# Substitutions in a minibinder against a Eubacterium PadR family regulator

The target is a PadR family transcriptional regulator from Eubacterium.

Target sequence: MASKNYFLNGVAELLILSILKNQDTYIYDIKKTISELTNDILPMSQNTIYAAAYKLENEEKISEYSKLVGRKRTRIYYHIEEPGLAYLEKLTSDYQMVTTNVCKILDYLSSNREENADE

Starting minibinder sequence: SSERELAAGLRRAARNDSIAEFERAAAEFGITGELDVDGGEIVEVETDASKEQLEVMERVSREVLEALRDRISLRAAFALKFIARSAELLRRQ

The predicted pose of the binder on its target:
Amino acid sequence: MASKNYFLNGVAELLILSILKNQDTYIYDIKKTISELTNDILPMSQNTIYAAAYKLENEEKISEYSKLVGRKRTRIYYHIEEPGLAYLEKLTSDYQMVTTNVCKILDYLSSNREENADE
Amino acid sequence: SSERELAAGLRRAARNDSIAEFERAAAEFGITGELDVDGGEIVEVETDASKEQLEVMERVSREVLEALRDRISLRAAFALKFIARSAELLRRQ
């Protein structure tokens, strides 16, 4: 599973901020949402989510607040702030740029093998 | 004092990275509950602490977190945050 974790660590902030842009929520729900939307193909670890949330909060891109859920449960929710929305726009653009150009490189190298063989 | 005992207990729990020690320190100061750091919650919360005791719990938990932040695990840091936020919430209502 190691290679998927490598890529998931790289997009953790993008996914967390995208989920929080949709609605405020808590750590376990973020993990659950990613797992459900990808049919468990991309399971993000709790440690990855904690590390990203800790960094984003320290940078004031997200904030936290507590809620009493039901009668006997206190839970911490996260909310995306204006700096987080701006950062999400940047991350989304960078992700599209990187993935598009990585695909261009891989396609070129795959097809270039045929050209060299003919000469 | 009770405040000093709370601070010592929370520091010990953080250094030991022990959820059970966090729970014990909170319970000895008047907040019982199961701390689920991965879920971002405290479950089965019960308290007979006064608003003043809850204010102390919140303040001390934040002070310990600030003092130890870079020297403890993320789990311990989040445990301190959950305790502080739960005390704040319970003090309000």

All structures and binding effects described here are predicted by computation, and none has been measured.

1. Changing isoleucine 42 to valine, in the binder's second strand, gives about as good a predicted binder as the starting design, which remains the parent. Both residues make the same main-chain hydrogen bond with target Thr74. Valine is one carbon smaller but still hydrophobic and β-branched, which is probably enough to support the strand.

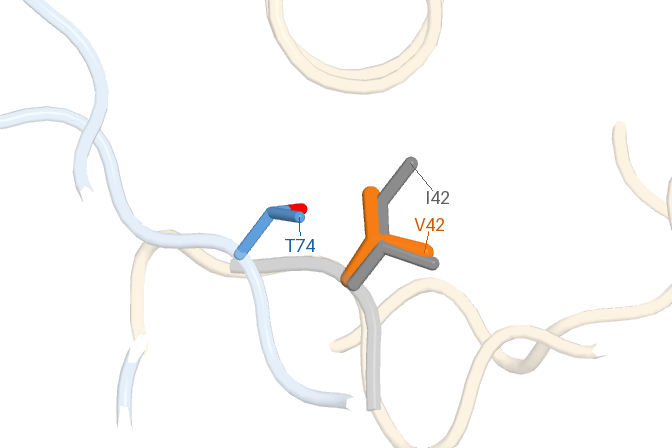
Isoleucine 42 to valine beside target Thr74, with the old side chain in gray, the new one in orange and the target in blue. Here and below, any dashes link polar atoms that lie close in one sampled model; some don't hold up in repeat predictions, and the text doesn't count them.

2. Valine 37 to phenylalanine, in the loop before that strand, makes a far better predicted binder, and this mutant becomes the parent. Valine rests against target Tyr50 and hydrogen-bonds to it through the backbone. Phenylalanine gives up the packing, keeps the bond and adds another from its backbone to target Gln46. Elsewhere, binder Arg69 gains a hydrogen bond to target Asn58, while binder Lys81 and Phe82 settle against target Tyr54 and Tyr50, respectively. The ring may therefore act indirectly, by seating the loop and the fourth helix better.

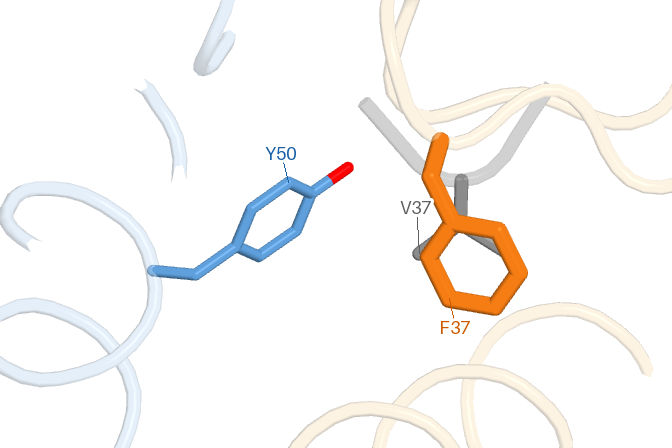
Valine 37 to phenylalanine, with target Tyr50.

3. Replacing glutamate 46 with leucine, in the loop after the strand, yields a much poorer predicted binder. Glutamate lies along target Lys72 and forms a salt bridge with it, whereas leucine finds no lasting partner. The binder shifts: its Gly40 loses a main-chain bond with target Ile76, and its Glu41 leaves target Arg73 and touches target Tyr28. The charge pair seems to help hold the strand in place.

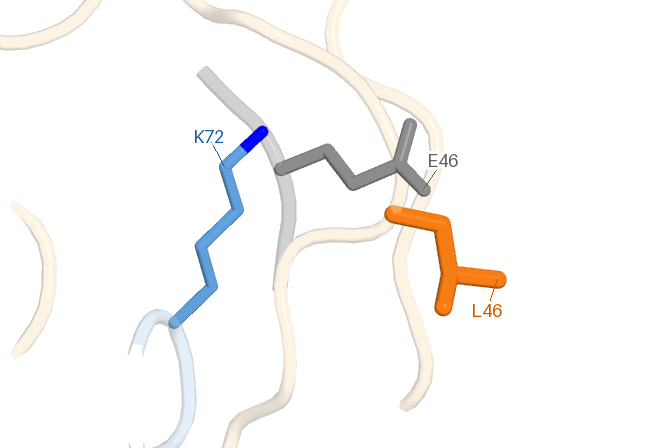
Glutamate 46 to leucine, with target Lys72.

4. The isoleucine 42 to glutamine mutant is a far poorer predicted binder. Glutamine hydrogen-bonds to target Arg73 and Arg75, but the main-chain bond with target Thr74 passes to binder Val43, and the one between binder Gly40 and target Ile76 disappears. The new polar contacts apparently come at the cost of the original strand pairing.

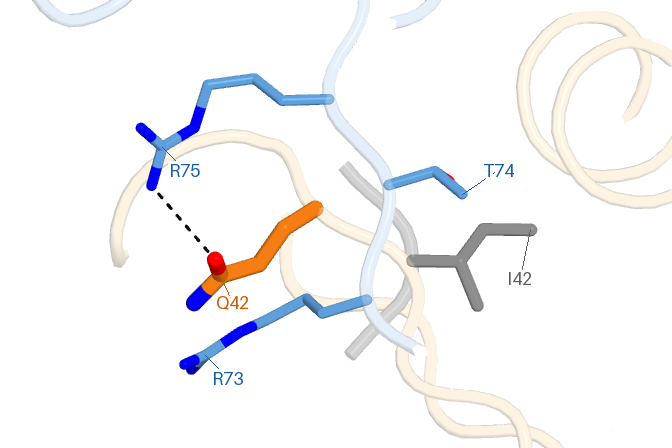
Isoleucine 42 to glutamine, with target Arg73, Thr74 and Arg75.

5. Phenylalanine 37 to glycine produces a much poorer predicted binder than the parent. The backbone bonds to target Gln46 and Tyr50 vanish, the binder moves, and its Gly40 and Glu44 lose their main-chain bonds with target Ile76 and Lys72. Glycine has the backbone atoms needed for these contacts, so the likely problem is a loop too flexible to present them.

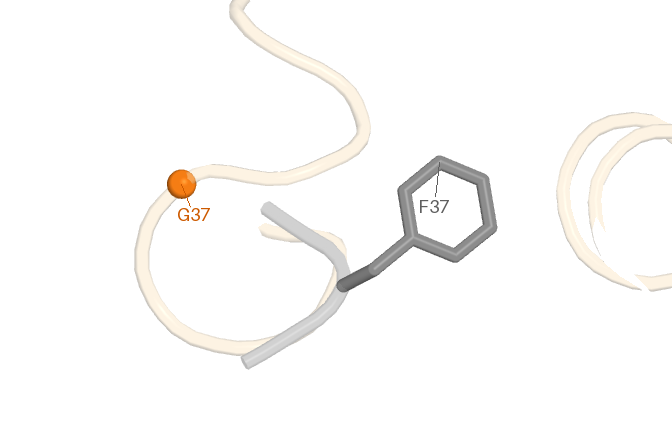
Phenylalanine 37 to glycine, with the old binder superposed on the new pose and no target residue near enough to draw.

6. With glutamate 41 changed to arginine in the second strand, the design is a far poorer predicted binder. Glutamate lies against target Arg73 and Arg75 and forms salt bridges with both. The mutant cannot be placed reliably on the target, plausibly because it brings a positive charge up to those same arginines.

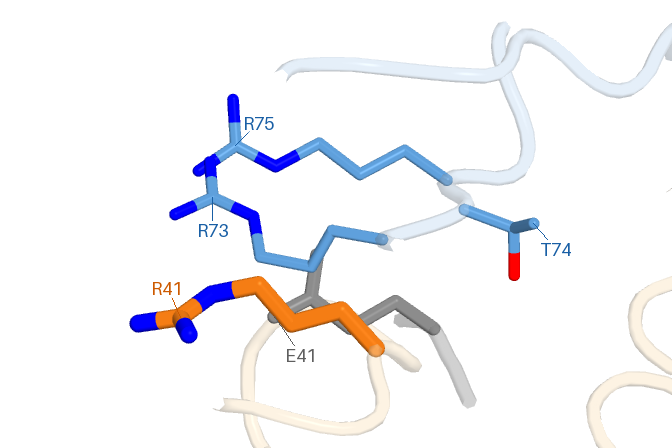
Glutamate 41 to arginine, with target Arg73, Thr74 and Arg75.

7. In the fourth helix, phenylalanine 78 to arginine gives a much poorer predicted binder. The parent's ring nestles against target Tyr50 and Tyr54, while the mutant has no well-defined binding mode. A flexible, charged side chain is presumably a poor replacement within this aromatic cluster.

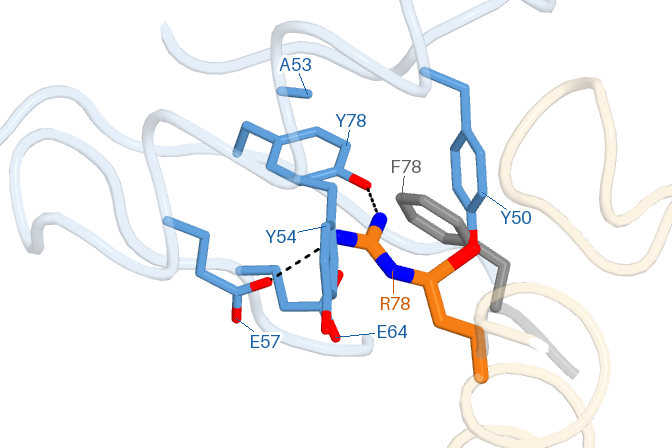
Phenylalanine 78 to arginine, with target Tyr50, Ala53, Tyr54, Glu57, Glu64 and Tyr78.

8. Glycine 40 to histidine, in the second strand, leaves a far poorer predicted binder. Glycine pairs with the backbone of target Ile76, but with histidine the binder's position becomes uncertain. There may be no room for a ring here, or the backbone may need a conformation that glycine adopts more easily.

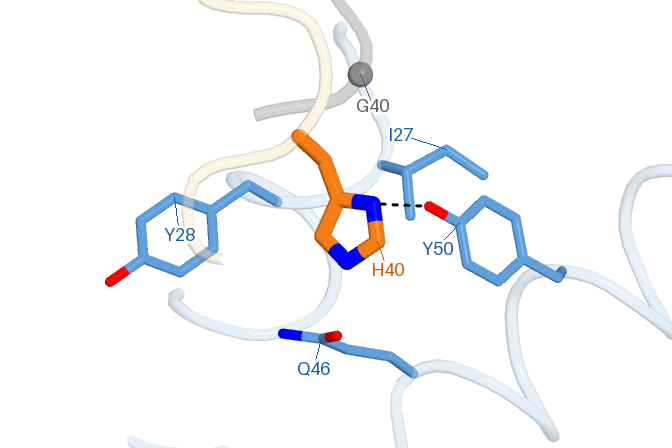
Glycine 40 to histidine, with target Ile27, Tyr28, Gln46 and Tyr50.

9. The loop substitution arginine 69 to isoleucine results in a much poorer predicted binder. Arginine hydrogen-bonds to target Asn58 and also has a backbone-mediated bond with target Tyr54. Isoleucine only leans on that tyrosine, and binder Ala77 and Lys81 lose contact with it. The long polar side chain may help position the neighbouring helix.

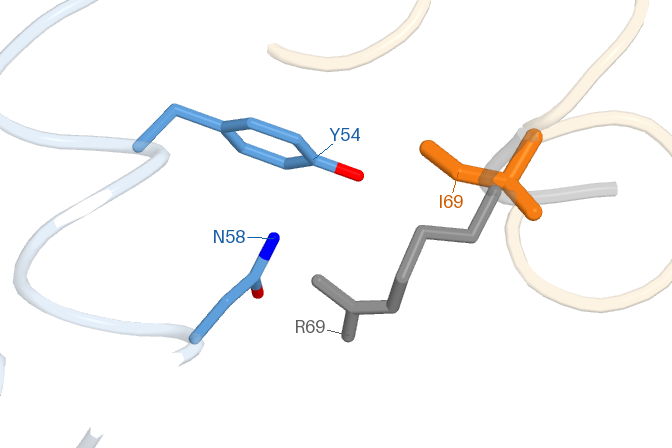
Arginine 69 to isoleucine, with target Tyr54 and Asn58.

10. Shortening glutamate 44 to aspartate, just past the second strand, makes a better predicted binder, and the substitution joins Phe37 in the new parent. Either residue forms a main-chain bond with target Lys72. Backbone-mediated bonds from binder Asp38 to target Gln46 and from binder Arg85 to target Ser66 are lost, so the contacts do not explain the gain. Aspartate often suits turns and may favor the local loop shape.

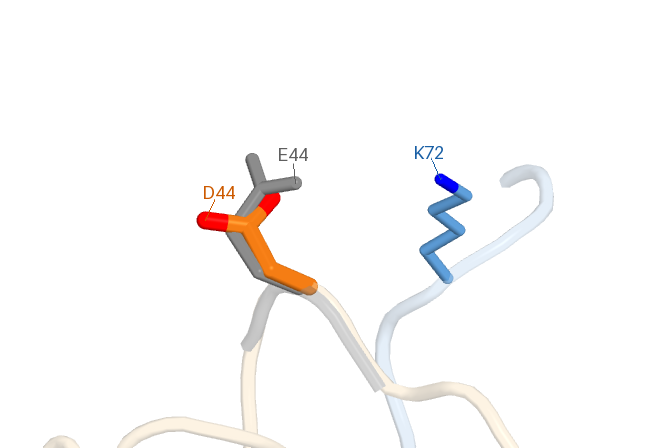
Glutamate 44 to aspartate, with target Lys72.

11. Valine 43 to asparagine, in the second strand, is a poorer predicted binder than this new parent. Both side chains lie against target Arg73, so the contacts offer no clear cause. Asparagine is less inclined than valine to form a β-strand, which could account for the difference.

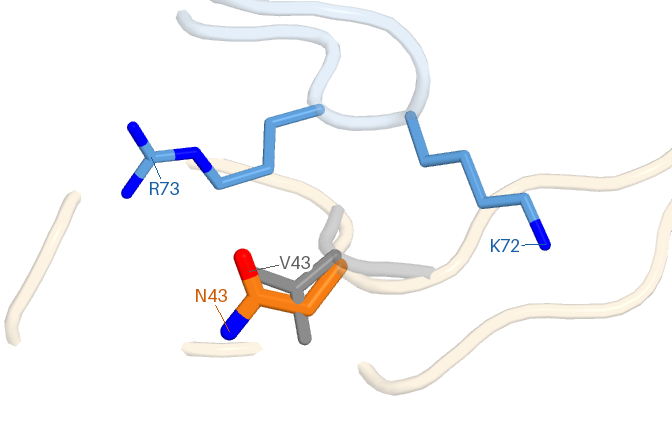
Valine 43 to asparagine, with target Lys72 and Arg73.

12. Changing isoleucine 42 to aspartate gives a far poorer predicted binder. The parent pairs here with the main chain of target Thr74, but the mutant finds no dependable placement, despite the target arginines nearby. Together with the valine and glutamine mutants, this suggests that the position needs a hydrophobic, strand-forming residue.

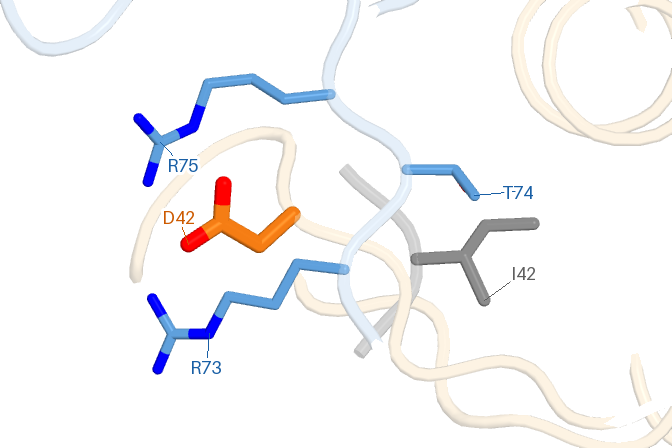
Isoleucine 42 to aspartate, with the mutant superposed on the parent's pose beside target Arg73, Thr74 and Arg75.

13. Glycine 33 to leucine, in a binder loop, makes a much poorer predicted binder. Neither residue touches the target consistently, yet the strand contacts change. Binder Gly40 loses its bond with target Ile76, and binder Glu41 trades target Arg73 for target Ile27 and Tyr50. Glycine perhaps permits a bend that delivers the strand to its partner.

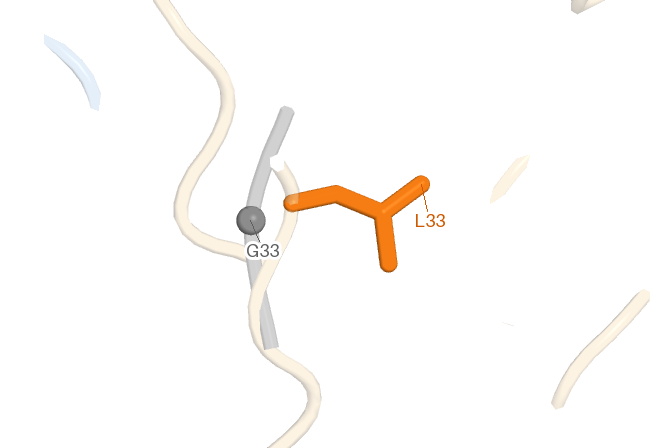
Glycine 33 to leucine, with no target residue close enough to show.

14. Reverting phenylalanine 37 to valine yields a far poorer predicted binder. Valine again rests on target Tyr50, and the backbone bond to target Gln46 passes to binder Asp38. Meanwhile, binder Leu74 and Phe82 come away from target Tyr50. This supports the idea that Phe37 helps the helix sit against that tyrosine, an effect that seems to outweigh valine's direct contact.

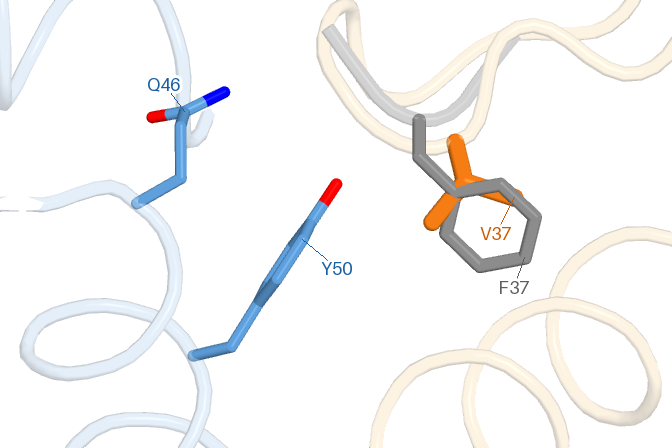
Phenylalanine 37 to valine, with target Gln46 and Tyr50.

15. Near the end of the fourth helix, leucine 89 to tryptophan produces a much poorer predicted binder. Leucine fits among target Ser66, Lys67, Leu68 and Thr74, of which tryptophan reaches only Leu68. Binder Val45 also loses contact with target Thr74. The indole is probably too bulky to settle into this part of the target's sheet.

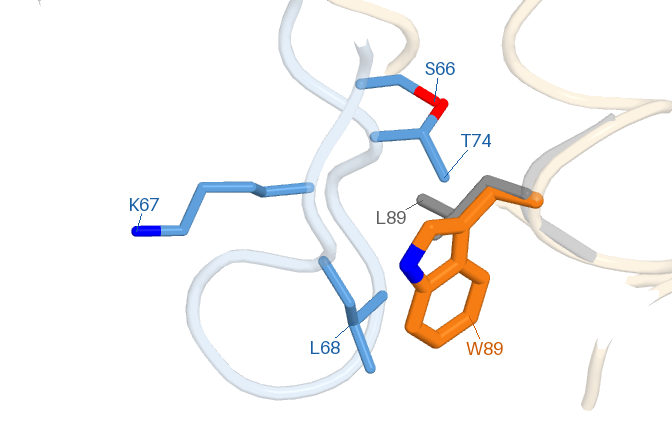
Leucine 89 to tryptophan, with target Ser66, Lys67, Leu68 and Thr74.

16. The aspartate 44 to glutamine mutant is a poorer predicted binder. The main-chain bond with target Lys72 persists and binder Arg85 regains its bond to target Ser66, so the contacts leave the drop unexplained. Aspartate is preferred over both glutamate and glutamine, which suggests that its shorter length matters.

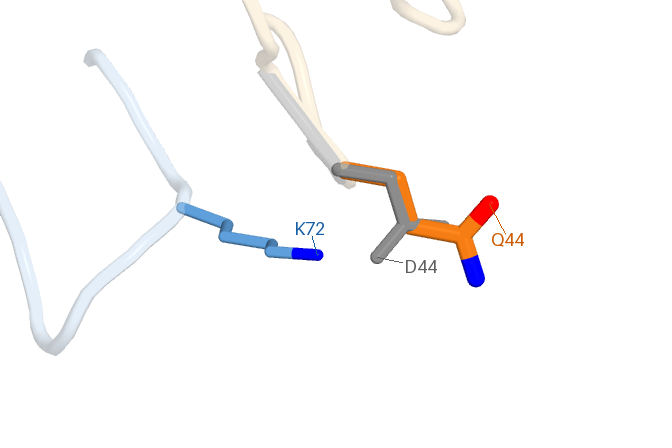
Aspartate 44 to glutamine, with target Lys72.

17. Glutamate 41 to proline leaves a far poorer predicted binder. The carboxylate that pairs with target Arg73 and Arg75 is gone, and no reliable complex emerges. As with arginine at this position, losing the negative charge is a likely cause, and proline may also distort the strand.

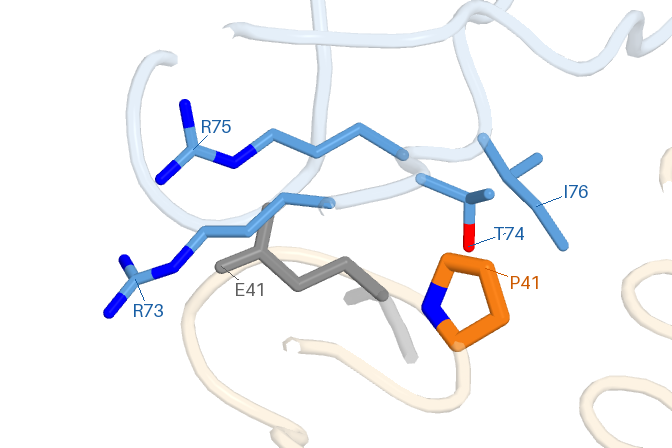
Glutamate 41 to proline, with target Arg73, Thr74, Arg75 and Ile76.

18. Leucine 74 to methionine, in the fourth helix, gives a much poorer predicted binder. Leucine contacts target Tyr50, Ala51 and Tyr54. Methionine keeps the first two but touches target Asn47 in place of Tyr54. Hydrophobicity alone seems insufficient, and leucine's branched shape may be what lets it span both tyrosines.

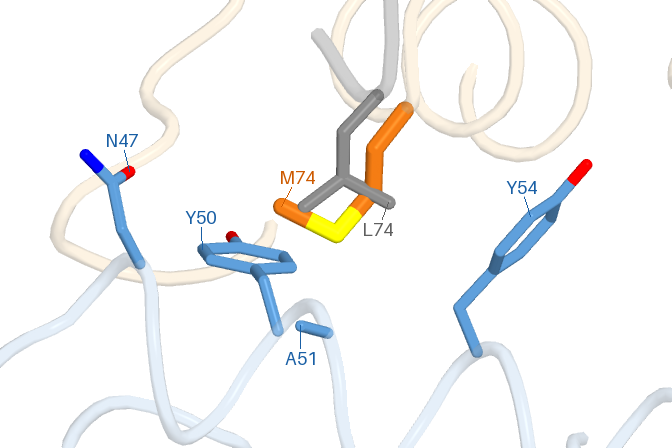
Leucine 74 to methionine, with target Asn47, Tyr50, Ala51 and Tyr54.

19. Enlarging phenylalanine 82 to tryptophan, in the same helix, makes a far poorer predicted binder. Both rings lie against target Tyr50 and Ile76, and binder Arg85 recovers its bond to target Ser66, so the contacts do not account for the loss. The larger ring might strain an already close fit.

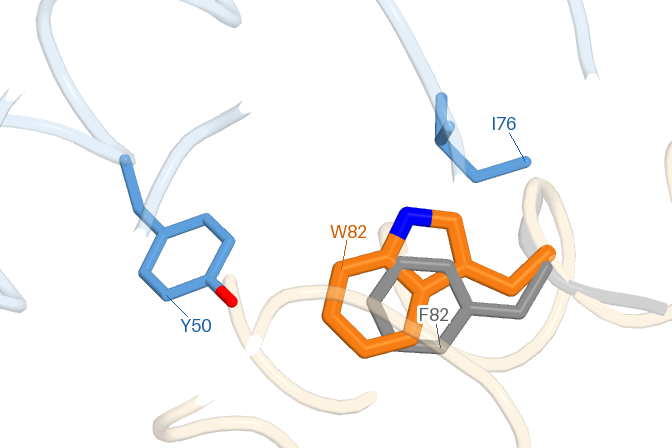
Phenylalanine 82 to tryptophan, with target Tyr50 and Ile76.

The best design overall is mutant 10, which carries valine 37 to phenylalanine and glutamate 44 to aspartate. It is a far better predicted binder than the starting design, and its interface is modelled with confidence.

Final sequence: SSERELAAGLRRAARNDSIAEFERAAAEFGITGELDFDGGEIVDVETDASKEQLEVMERVSREVLEALRDRISLRAAFALKFIARSAELLRRQ

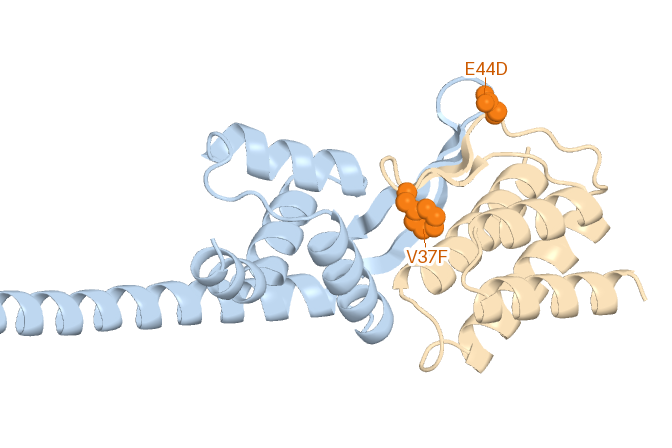
The whole final complex, with the target in pale blue, the binder in pale orange and the side chains that differ from the start as orange spheres.

The predictions favor a binder that engages this target with both a strand and a helix. The strand and the loop after it pair with the target's main chain at Lys72, Thr74 and Ile76. On the binder side, the preference is for glycine at 40, isoleucine or valine at 42, valine at 43 and aspartate at 44. Glutamates at 41 and 46 complement the target's positive charges, the first meeting Arg73 and Arg75 and the second Lys72. In the binder's preceding loop, Gly33 and Phe37 appear to set up this geometry.

On the helix, the predictions favor binder Leu74, Phe78 and Phe82 over the hydrophobic surface formed by target Tyr50, Ala51, Tyr54 and Ile76, and binder Leu89 against the target's sheet. Arginine is preferred to isoleucine at binder position 69, although it makes no steady target contact in the final model. Binder Lys81 and Arg85 form salt bridges in the acidic patch of target Glu57 and Glu64, and binder Ser86 hydrogen-bonds to target Thr74, but no mutant tests these three positions.

The binder changes that the predictions disfavor are removing the acids at 41 and 46, putting polar residues at 42 and 43, adding bulk at 33 and 40, shrinking residue 37, and replacing the helix's leucines and phenylalanines with larger, charged or more flexible side chains.